# Mutating a nanobody against a fish CARD domain

The starting design is a 124-residue nanobody (VHH), modelled with all three CDR loops against a mostly helical patch of a CARD domain-containing protein from Cypriniformes.

Target sequence: ATVSLFTGAEFVEKHRTELISRVSLVEPIADDMKPLIGEEKYQMILNSGTRQAQMRALLDFLTTSKLKENLYQSLVKHERFLVEDLEDSE

Starting nanobody: EVQLVESGGGLVQPGGSLRLSCAASGFKKHMGTMSWVRQAPGKGLEWVAVIGSSGKLTDYVDSVKGRFTISRDNAKKSLYLQMNSLRAEDTAVYYCARIKYYIGGYSPDNIDVRGQGTLVTVSS

Modelled complex:
Amino acid sequence: ATVSLFTGAEFVEKHRTELISRVSLVEPIADDMKPLIGEEKYQMILNSGTRQAQMRALLDFLTTSKLKENLYQSLVKHERFLVEDLEDSE
Amino acid sequence: EVQLVESGGGLVQPGGSLRLSCAASGFKKHMGTMSWVRQAPGKGLEWVAVIGSSGKLTDYVDSVKGRFTISRDNAKKSLYLQMNSLRAEDTAVYYCARIKYYIGGYSPDNIDVRGQGTLVTVSS
Repeated sequence: ATVSLFTGAEFVEKHRTELISRVSLVEPIADDMKPLIGEEKYQMILNSGTRQAQMRALLDFLTTSKLKENLYQSLVKHERFLVEDLEDSE
Repeated sequence: EVQLVESGGGLVQPGGSLRLSCAASGFKKHMGTMSWVRQAPGKGLEWVAVIGSSGKLTDYVDSVKGRFTISRDNAKKSLYLQMNSLRAEDTAVYYCARIKYYIGGYSPDNIDVRGQGTLVTVSS
């Protein structure tokens, strides 16, 4: 296998703890995910108290690999330095 | 213990150049995303430049784009800032920093580890 065979869903699953602790731009990421998770879950995320709690809530709503893949694409857009750090630390 | 030590500051005329260096020690894993920040006299901290862990991703505050270049040498655990076409408003203490996460416009709570700083004075 090559690096091109890893999916963004696998990245999200592997790095859950780091994503919770280190993502800073939760609102723009939640904005990207809103069409996929719906308004009610979007508001639940934004109404969580800390950015860690917001990210935890977002991740808890991602029940499919397709949703996780969409999160990965949003992370590449908004948190490109974090994504690079996590991929490089492997 | 983790340490960052800046060097290369000094007095320079407007239009001049300086190269700042930052030596890192005590990191148990790679240094991750690194940044230069500065503090002008009487002002708060201002983010200047950021570089990703591989050195391929960089970004700069608008006021220094085209004049400053951030780089790193991971084998030497070193970070650099090449400053060209210096202006009086670039006068500041410059700090090398590891940051927790990238955001535009920084507060001190984003900085994980910071050095002691090196003074750059741009004056005719």

Numbering is sequential along each chain and follows no antibody scheme. Target Phe81 is surrounded by binder Thr33, Val50, Leu57 and Tyr102. Beside it, binder Thr33, Ser53 and Ser54 hydrogen-bond to an acidic strip made of target Glu84, Asp85 and Asp88. Binder His30, Tyr101 and Ile103 rest against target Ser89, Ser24 and Leu25, respectively.

Nothing here is measured: the structures are predictions, and each effect comes from comparing their computed interface scores. Each design is built on the current lead, initially the starting nanobody, and judged against it.

## 1. Gly52 to Leu, Ser54 to His

With Gly52 to Leu and Ser54 to His, both in CDR2, predicted binding is weaker. In the lead, Gly52 grazes target Phe81 and Glu84, and Ser54 hydrogen-bonds to that glutamate. The mutant cannot be placed reliably. Crowding at 52 or a lost hydrogen bond at 54 could be responsible.

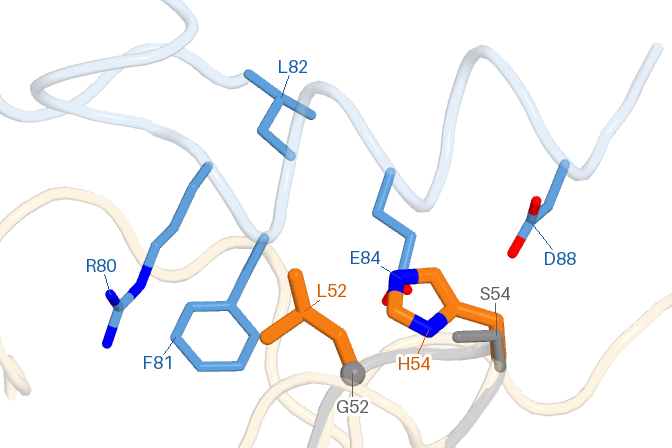
Gly52 to Leu and Ser54 to His laid onto the lead's pose, with old side chains gray, new ones orange, and target Arg80, Phe81, Leu82, Glu84 and Asp88 blue. Here and below, any dashes link polar atoms that lie close in one sampled model; the text goes by what most predictions agree on, which may be fewer bonds.

## 2. Lys56 to Arg

Mutating Lys56 to Arg in CDR2 leaves computed binding about the same. The lysine only brushes target Glu84, whereas the arginine forms a salt bridge with it. The cost of shedding water may offset the attraction, and Lys56 stays.

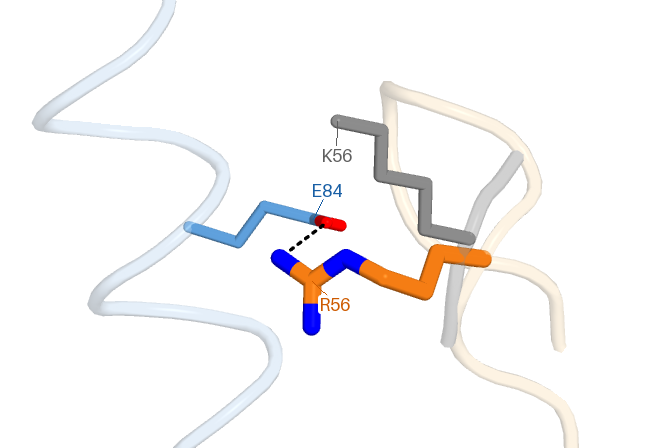
Lys56 to Arg beside target Glu84.

## 3. Gly32 to Glu

The predicted effect of Gly32 to Glu in CDR1 is roughly neutral. The glycine has marginal contact with target Asp85, so an added acid might be expected to repel. The mutant's pose is uncertain, and contacts cannot explain the tolerance. The lead is unchanged.

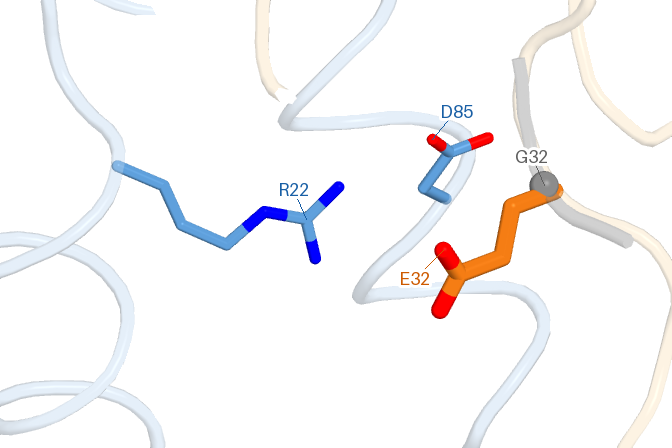
Gly32 to Glu near target Arg22 and Asp85.

## 4. Gly52 to Asn, Tyr102 to Ile

Combining Gly52 to Asn in CDR2 with Tyr102 to Ile in CDR3 is inferior by the score. Both original residues border target Phe81, the tyrosine more substantially. No dependable pose emerges, so added bulk at 52 and the missing aromatic ring at 102 both remain possible causes.

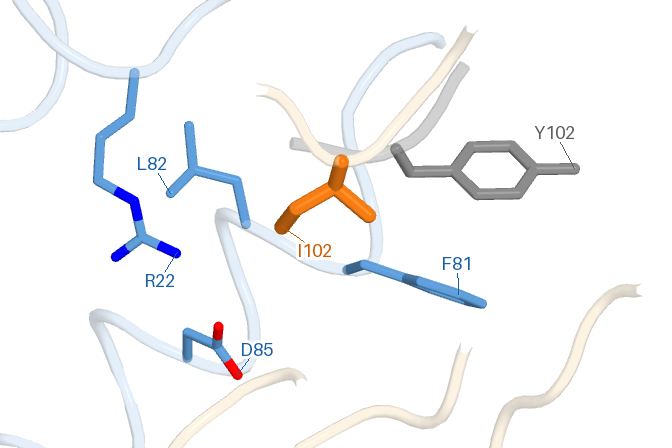
Tyr102 to Ile with target Arg22, Phe81, Leu82 and Asp85.

## 5. Gly52 to Asp

With Gly52 to Asp alone, predicted affinity decreases. The mutant has no trustworthy pose, but its carboxylate would probably lie near target Phe81 and Glu84. Charge repulsion may contribute, although a simple lack of room would also fit the leucine and asparagine designs.

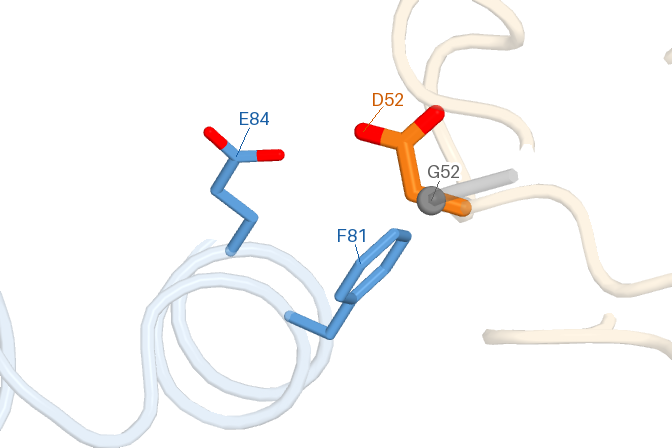
Gly52 to Asp next to target Phe81 and Glu84.

## 6. Leu57 to Val, Tyr102 to Ala

Computed binding goes down with Leu57 to Val in CDR2 and Tyr102 to Ala in CDR3. Leu57 lies across target Arg80, Phe81 and Glu84, and binder Tyr102 also meets Phe81. Shortening both plausibly uncovers that ring, but the new geometry is unresolved and neither mutation can be blamed alone.

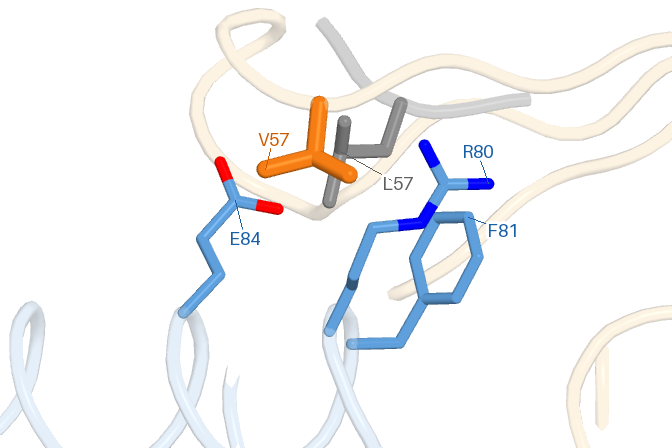
Leu57 to Val with target Arg80, Phe81 and Glu84.

## 7. His30 to Lys, Lys100 to His

With His30 to Lys in CDR1 and Lys100 to His in CDR3, predicted binding is stronger. Position 30 shifts from target Ser89 to Asp88, bringing a positive charge to the acidic strip. Lys100 only skimmed target Arg22, while His100 sits against it and makes a backbone hydrogen bond. A mostly neutral ring probably suits an arginine neighbour better than another cation does. The contributions cannot be separated, and both mutations enter the new lead.

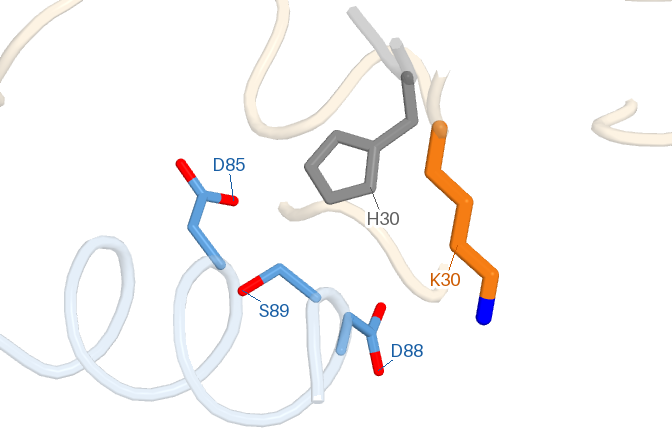
His30 to Lys with target Asp85, Asp88 and Ser89.

## 8. Gly52 to His, Leu57 to Trp

The CDR2 pair Gly52 to His and Leu57 to Trp is far inferior by the score. Both positions face target Phe81 and Glu84, where two new rings may overfill the space. That remains an inference, since the mutant has no reliable placement.

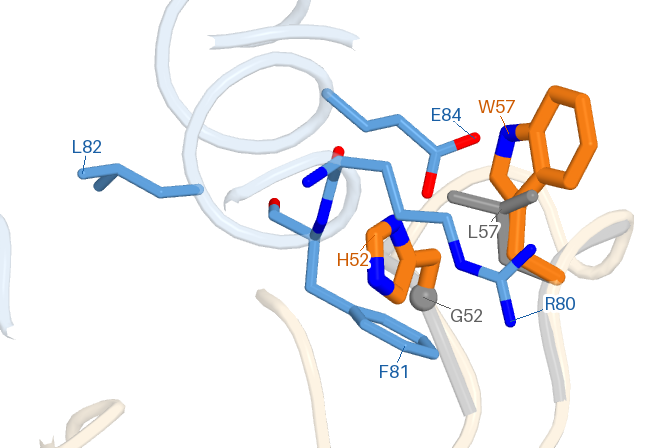
Gly52 to His and Leu57 to Trp laid onto the lead's pose, near target Arg80, Phe81, Leu82 and Glu84.

## 9. Thr33 to Val

Predicted affinity holds about level with Thr33 to Val in CDR1. Threonine touches target Phe81 and hydrogen-bonds to Asp85, while the similarly sized valine contacts both without those bonds. Binder Lys30 gains a salt bridge to target Asp85 and a hydrogen bond to its backbone. Binder Ser54 adds a backbone hydrogen bond to target Glu84, but Ser53 loses its bond to Asp88. The changes appear to cancel, and valine is not adopted.

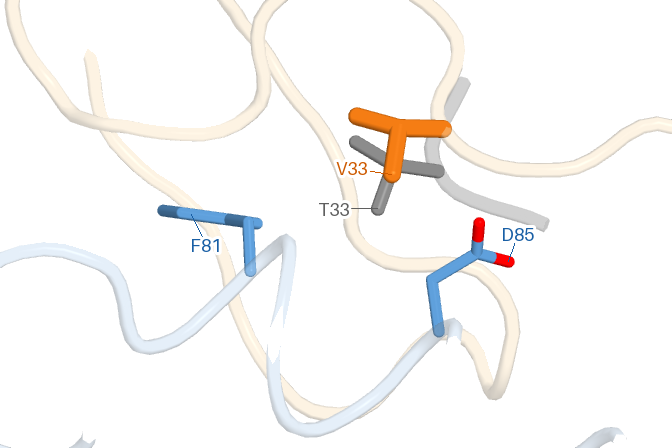
Thr33 to Val beside target Phe81 and Asp85.

## 10. Thr33 to Ile

Computed binding goes up with Thr33 to Ile. Like valine, isoleucine gives up the hydrogen bonds and lies against target Phe81 and Asp85. Binder Lys30 again gains its bonds to Asp85, and binder Ser53 now rests on that aspartate too. Since valine brings the same Lys30 contacts without a net gain, better filling by the extra carbon is a likely explanation. This design becomes the current lead.

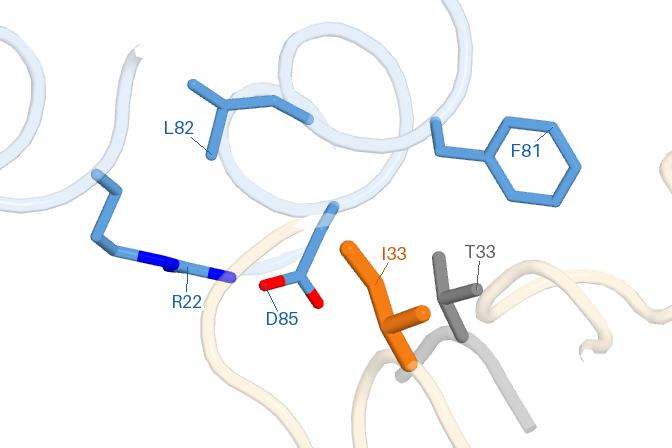
Thr33 to Ile among target Arg22, Phe81, Leu82 and Asp85.

## 11. Gly52 to Ser, Ser53 to Tyr

The predicted effect of Gly52 to Ser plus Ser53 to Tyr in CDR2 is strongly negative. Ser53 sits against target Asp85 and makes a backbone hydrogen bond to Glu84. Such a close approach may leave no room for tyrosine, or for even a small side chain at 52. The mutant's pose is too uncertain to say which.

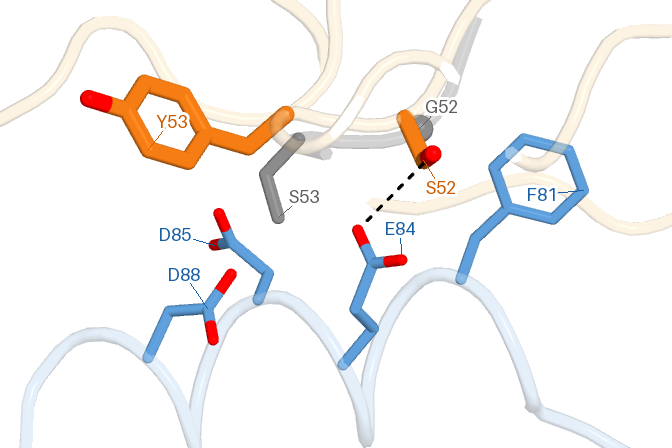
Gly52 to Ser and Ser53 to Tyr with target Phe81, Glu84, Asp85 and Asp88.

## 12. Tyr102 to Phe

Tyr102 to Phe in CDR3 is about equal by the score. Either ring leans on target Phe81, which suggests that the hydroxyl adds little. The lead keeps its tyrosine.

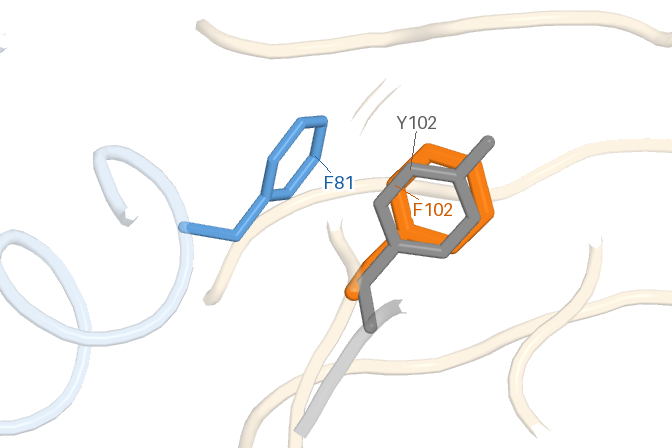
Tyr102 to Phe beside target Phe81.

## 13. Ile33 to Phe

Predicted affinity decreases sharply with Ile33 to Phe. Isoleucine fits against target Phe81 and Asp85, whereas the mutant finds no convincing pose. A rigid ring is probably too large for a space that accepts threonine, valine and isoleucine.

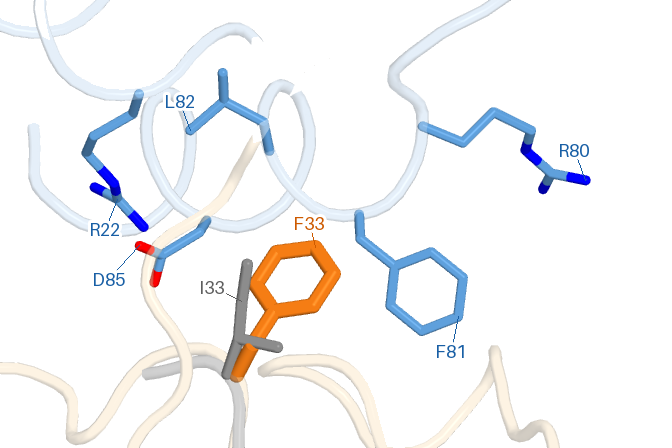
Ile33 to Phe laid onto the lead's pose, with target Arg22, Arg80, Phe81, Leu82 and Asp85.

## 14. Lys56 to Arg

On the current lead, Lys56 to Arg again leaves predicted binding essentially unchanged. A glancing contact with target Glu84 becomes a salt bridge, while binder Lys30 loses one with target Asp88. This could be an even trade, although design 2 is neutral without that loss. Arginine is not carried forward.

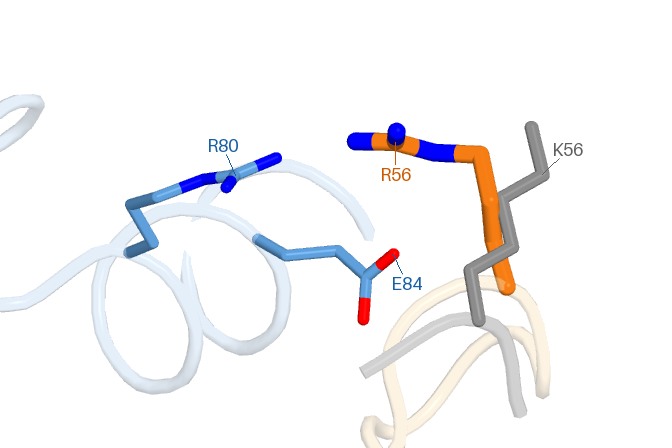
Lys56 to Arg near target Arg80 and Glu84.

## 15. Ile33 to Tyr

With Ile33 to Tyr, predicted binding is much weaker. No reliable arrangement replaces the isoleucine's fit against target Phe81 and Asp85. Phenylalanine behaves similarly, so the ring's bulk is a likelier problem than its hydroxyl.

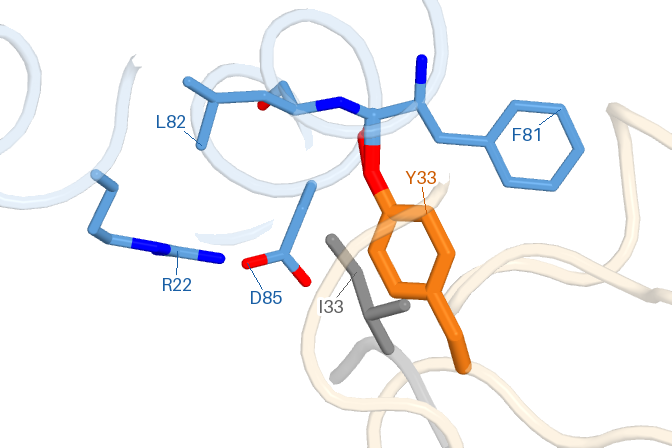
Ile33 to Tyr with target Arg22, Phe81, Leu82 and Asp85.

## 16. Val50 to Phe

Computed binding goes down steeply with Val50 to Phe in CDR2. Valine already reaches target Phe81, so a larger side chain may claim the space that the target's ring needs. The mutant's placement is too doubtful to confirm this.

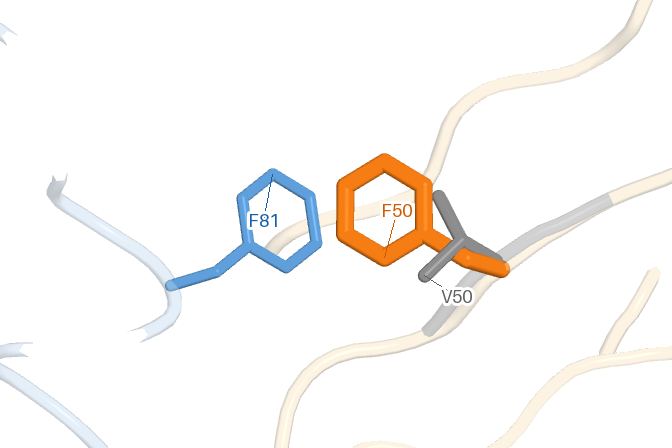
Val50 to Phe laid onto the lead's pose, beside target Phe81.

## 17. Asn110 to Gly

The predicted effect of Asn110 to Gly in CDR3 is positive. Neither residue keeps steady contact with the target, so direct contacts do not explain it. Elsewhere, binder Lys30 gains a hydrogen bond to the backbone of target Asp88, binder Asp59 meets target Phe81, and binder His100 hydrogen-bonds to target Ser21. Glycine's backbone freedom may let the loops settle differently. Gly110 joins the lead.

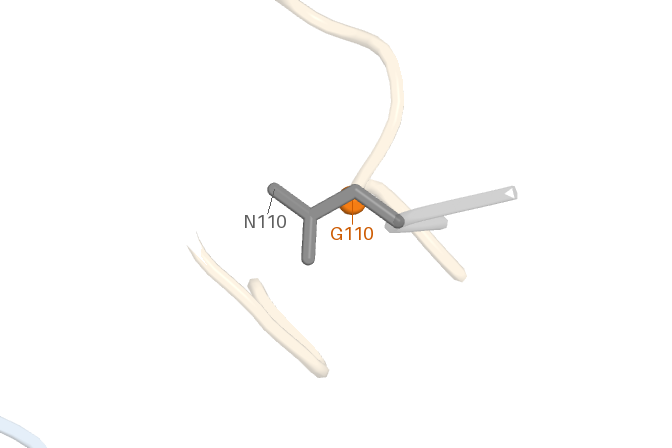
Asn110 to Gly, with no target residue close enough to draw.

## 18. Ile103 to Asp

Ile103 to Asp in CDR3 is superior by the score. In the current lead, isoleucine only grazes target Ser24. Aspartate lightly touches Ser24 and Leu25, and binder Tyr102 loses a backbone hydrogen bond to Ser24. These contacts do not account for the gain, though a charged group may suit a loosely packed position better than a hydrophobic one. Asp103 is carried forward.

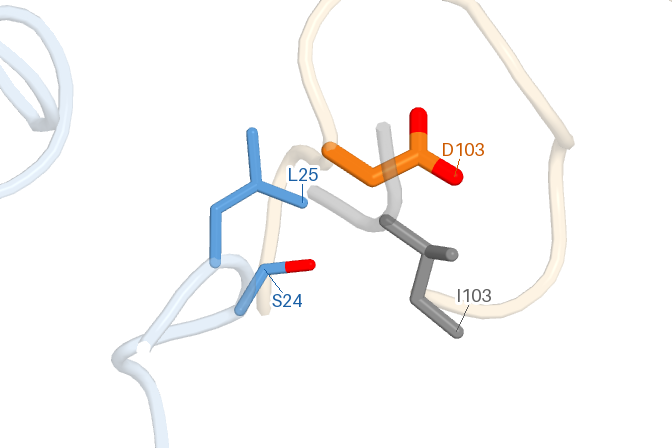
Ile103 to Asp near target Ser24 and Leu25.

## 19. Tyr101 to Pro

With Tyr101 to Pro in CDR3, predicted affinity decreases greatly. Tyrosine spans target Arg22, Ser24 and Arg51, while proline reaches only Arg22. Binder His100 also loses its hydrogen bonds to target Ser21 and Arg22 and its packing against the latter, perhaps because proline's constrained backbone reshapes the loop. A new salt bridge from binder Asp59 to target Arg80 does not compensate, and Tyr101 stays.

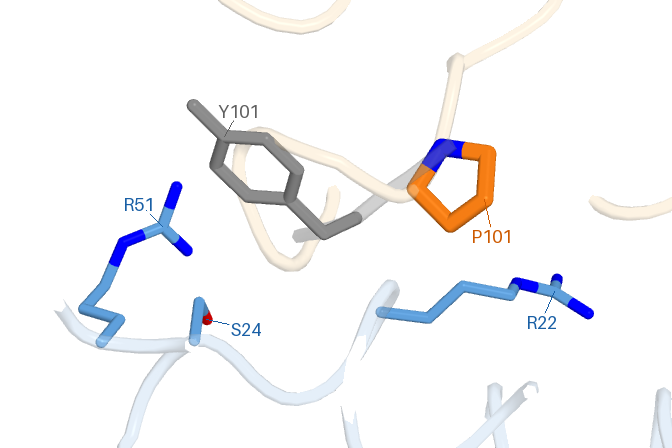
Tyr101 to Pro with target Arg22, Ser24 and Arg51.

## The final design

The best overall is design 18, which carries His30 to Lys, Thr33 to Ile, Lys100 to His, Ile103 to Asp and Asn110 to Gly. Its predicted binding is far stronger than the starting design's, and its interface is modelled with confidence.

Final nanobody: EVQLVESGGGLVQPGGSLRLSCAASGFKKKMGIMSWVRQAPGKGLEWVAVIGSSGKLTDYVDSVKGRFTISRDNAKKSLYLQMNSLRAEDTAVYYCARIHYYDGGYSPDGIDVRGQGTLVTVSS

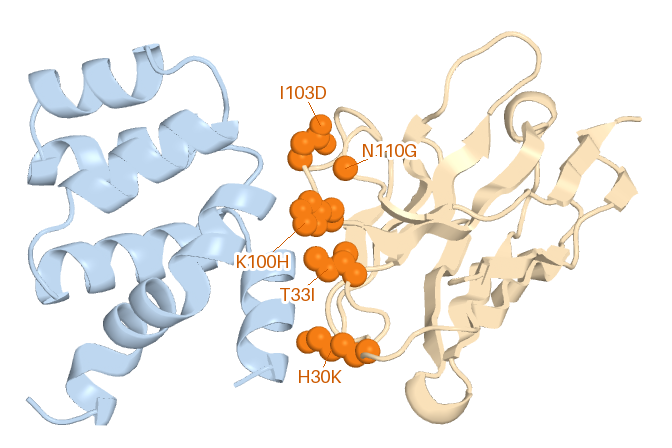
The final complex, with the target pale blue, the binder pale orange and side chains that differ from the start as orange spheres.

## What this target wants from a binder

The predictions favor a snug, mostly hydrophobic enclosure for target Phe81, built from binder Ile33, Val50, Leu57 and an aromatic ring at 102, with Asp59 also in contact. Isoleucine does best of the residues tried at 33, and either tyrosine or phenylalanine serves at 102.

Along target Glu84, Asp85 and Asp88, the favored designs keep small hydrogen-bonding serines at binder positions 53 and 54 and place a lysine at 30. Around target Ser21, Arg22, Ser24 and Arg51, they use binder His100 and the broad ring of Tyr101. Lys30 and His100 are supported only as a pair. The predictions also favor Asp103 and Gly110, despite little or no direct contact.

They argue against aromatic rings at binder positions 33 and 50, proline at 101, and shortening 57 and 102 together. Every design that replaces Gly52 has weaker predicted binding, though only aspartate is tested alone. An extra salt bridge from position 56 brings no computed benefit, so a close fit around target Phe81 appears to matter more than adding that charge pair.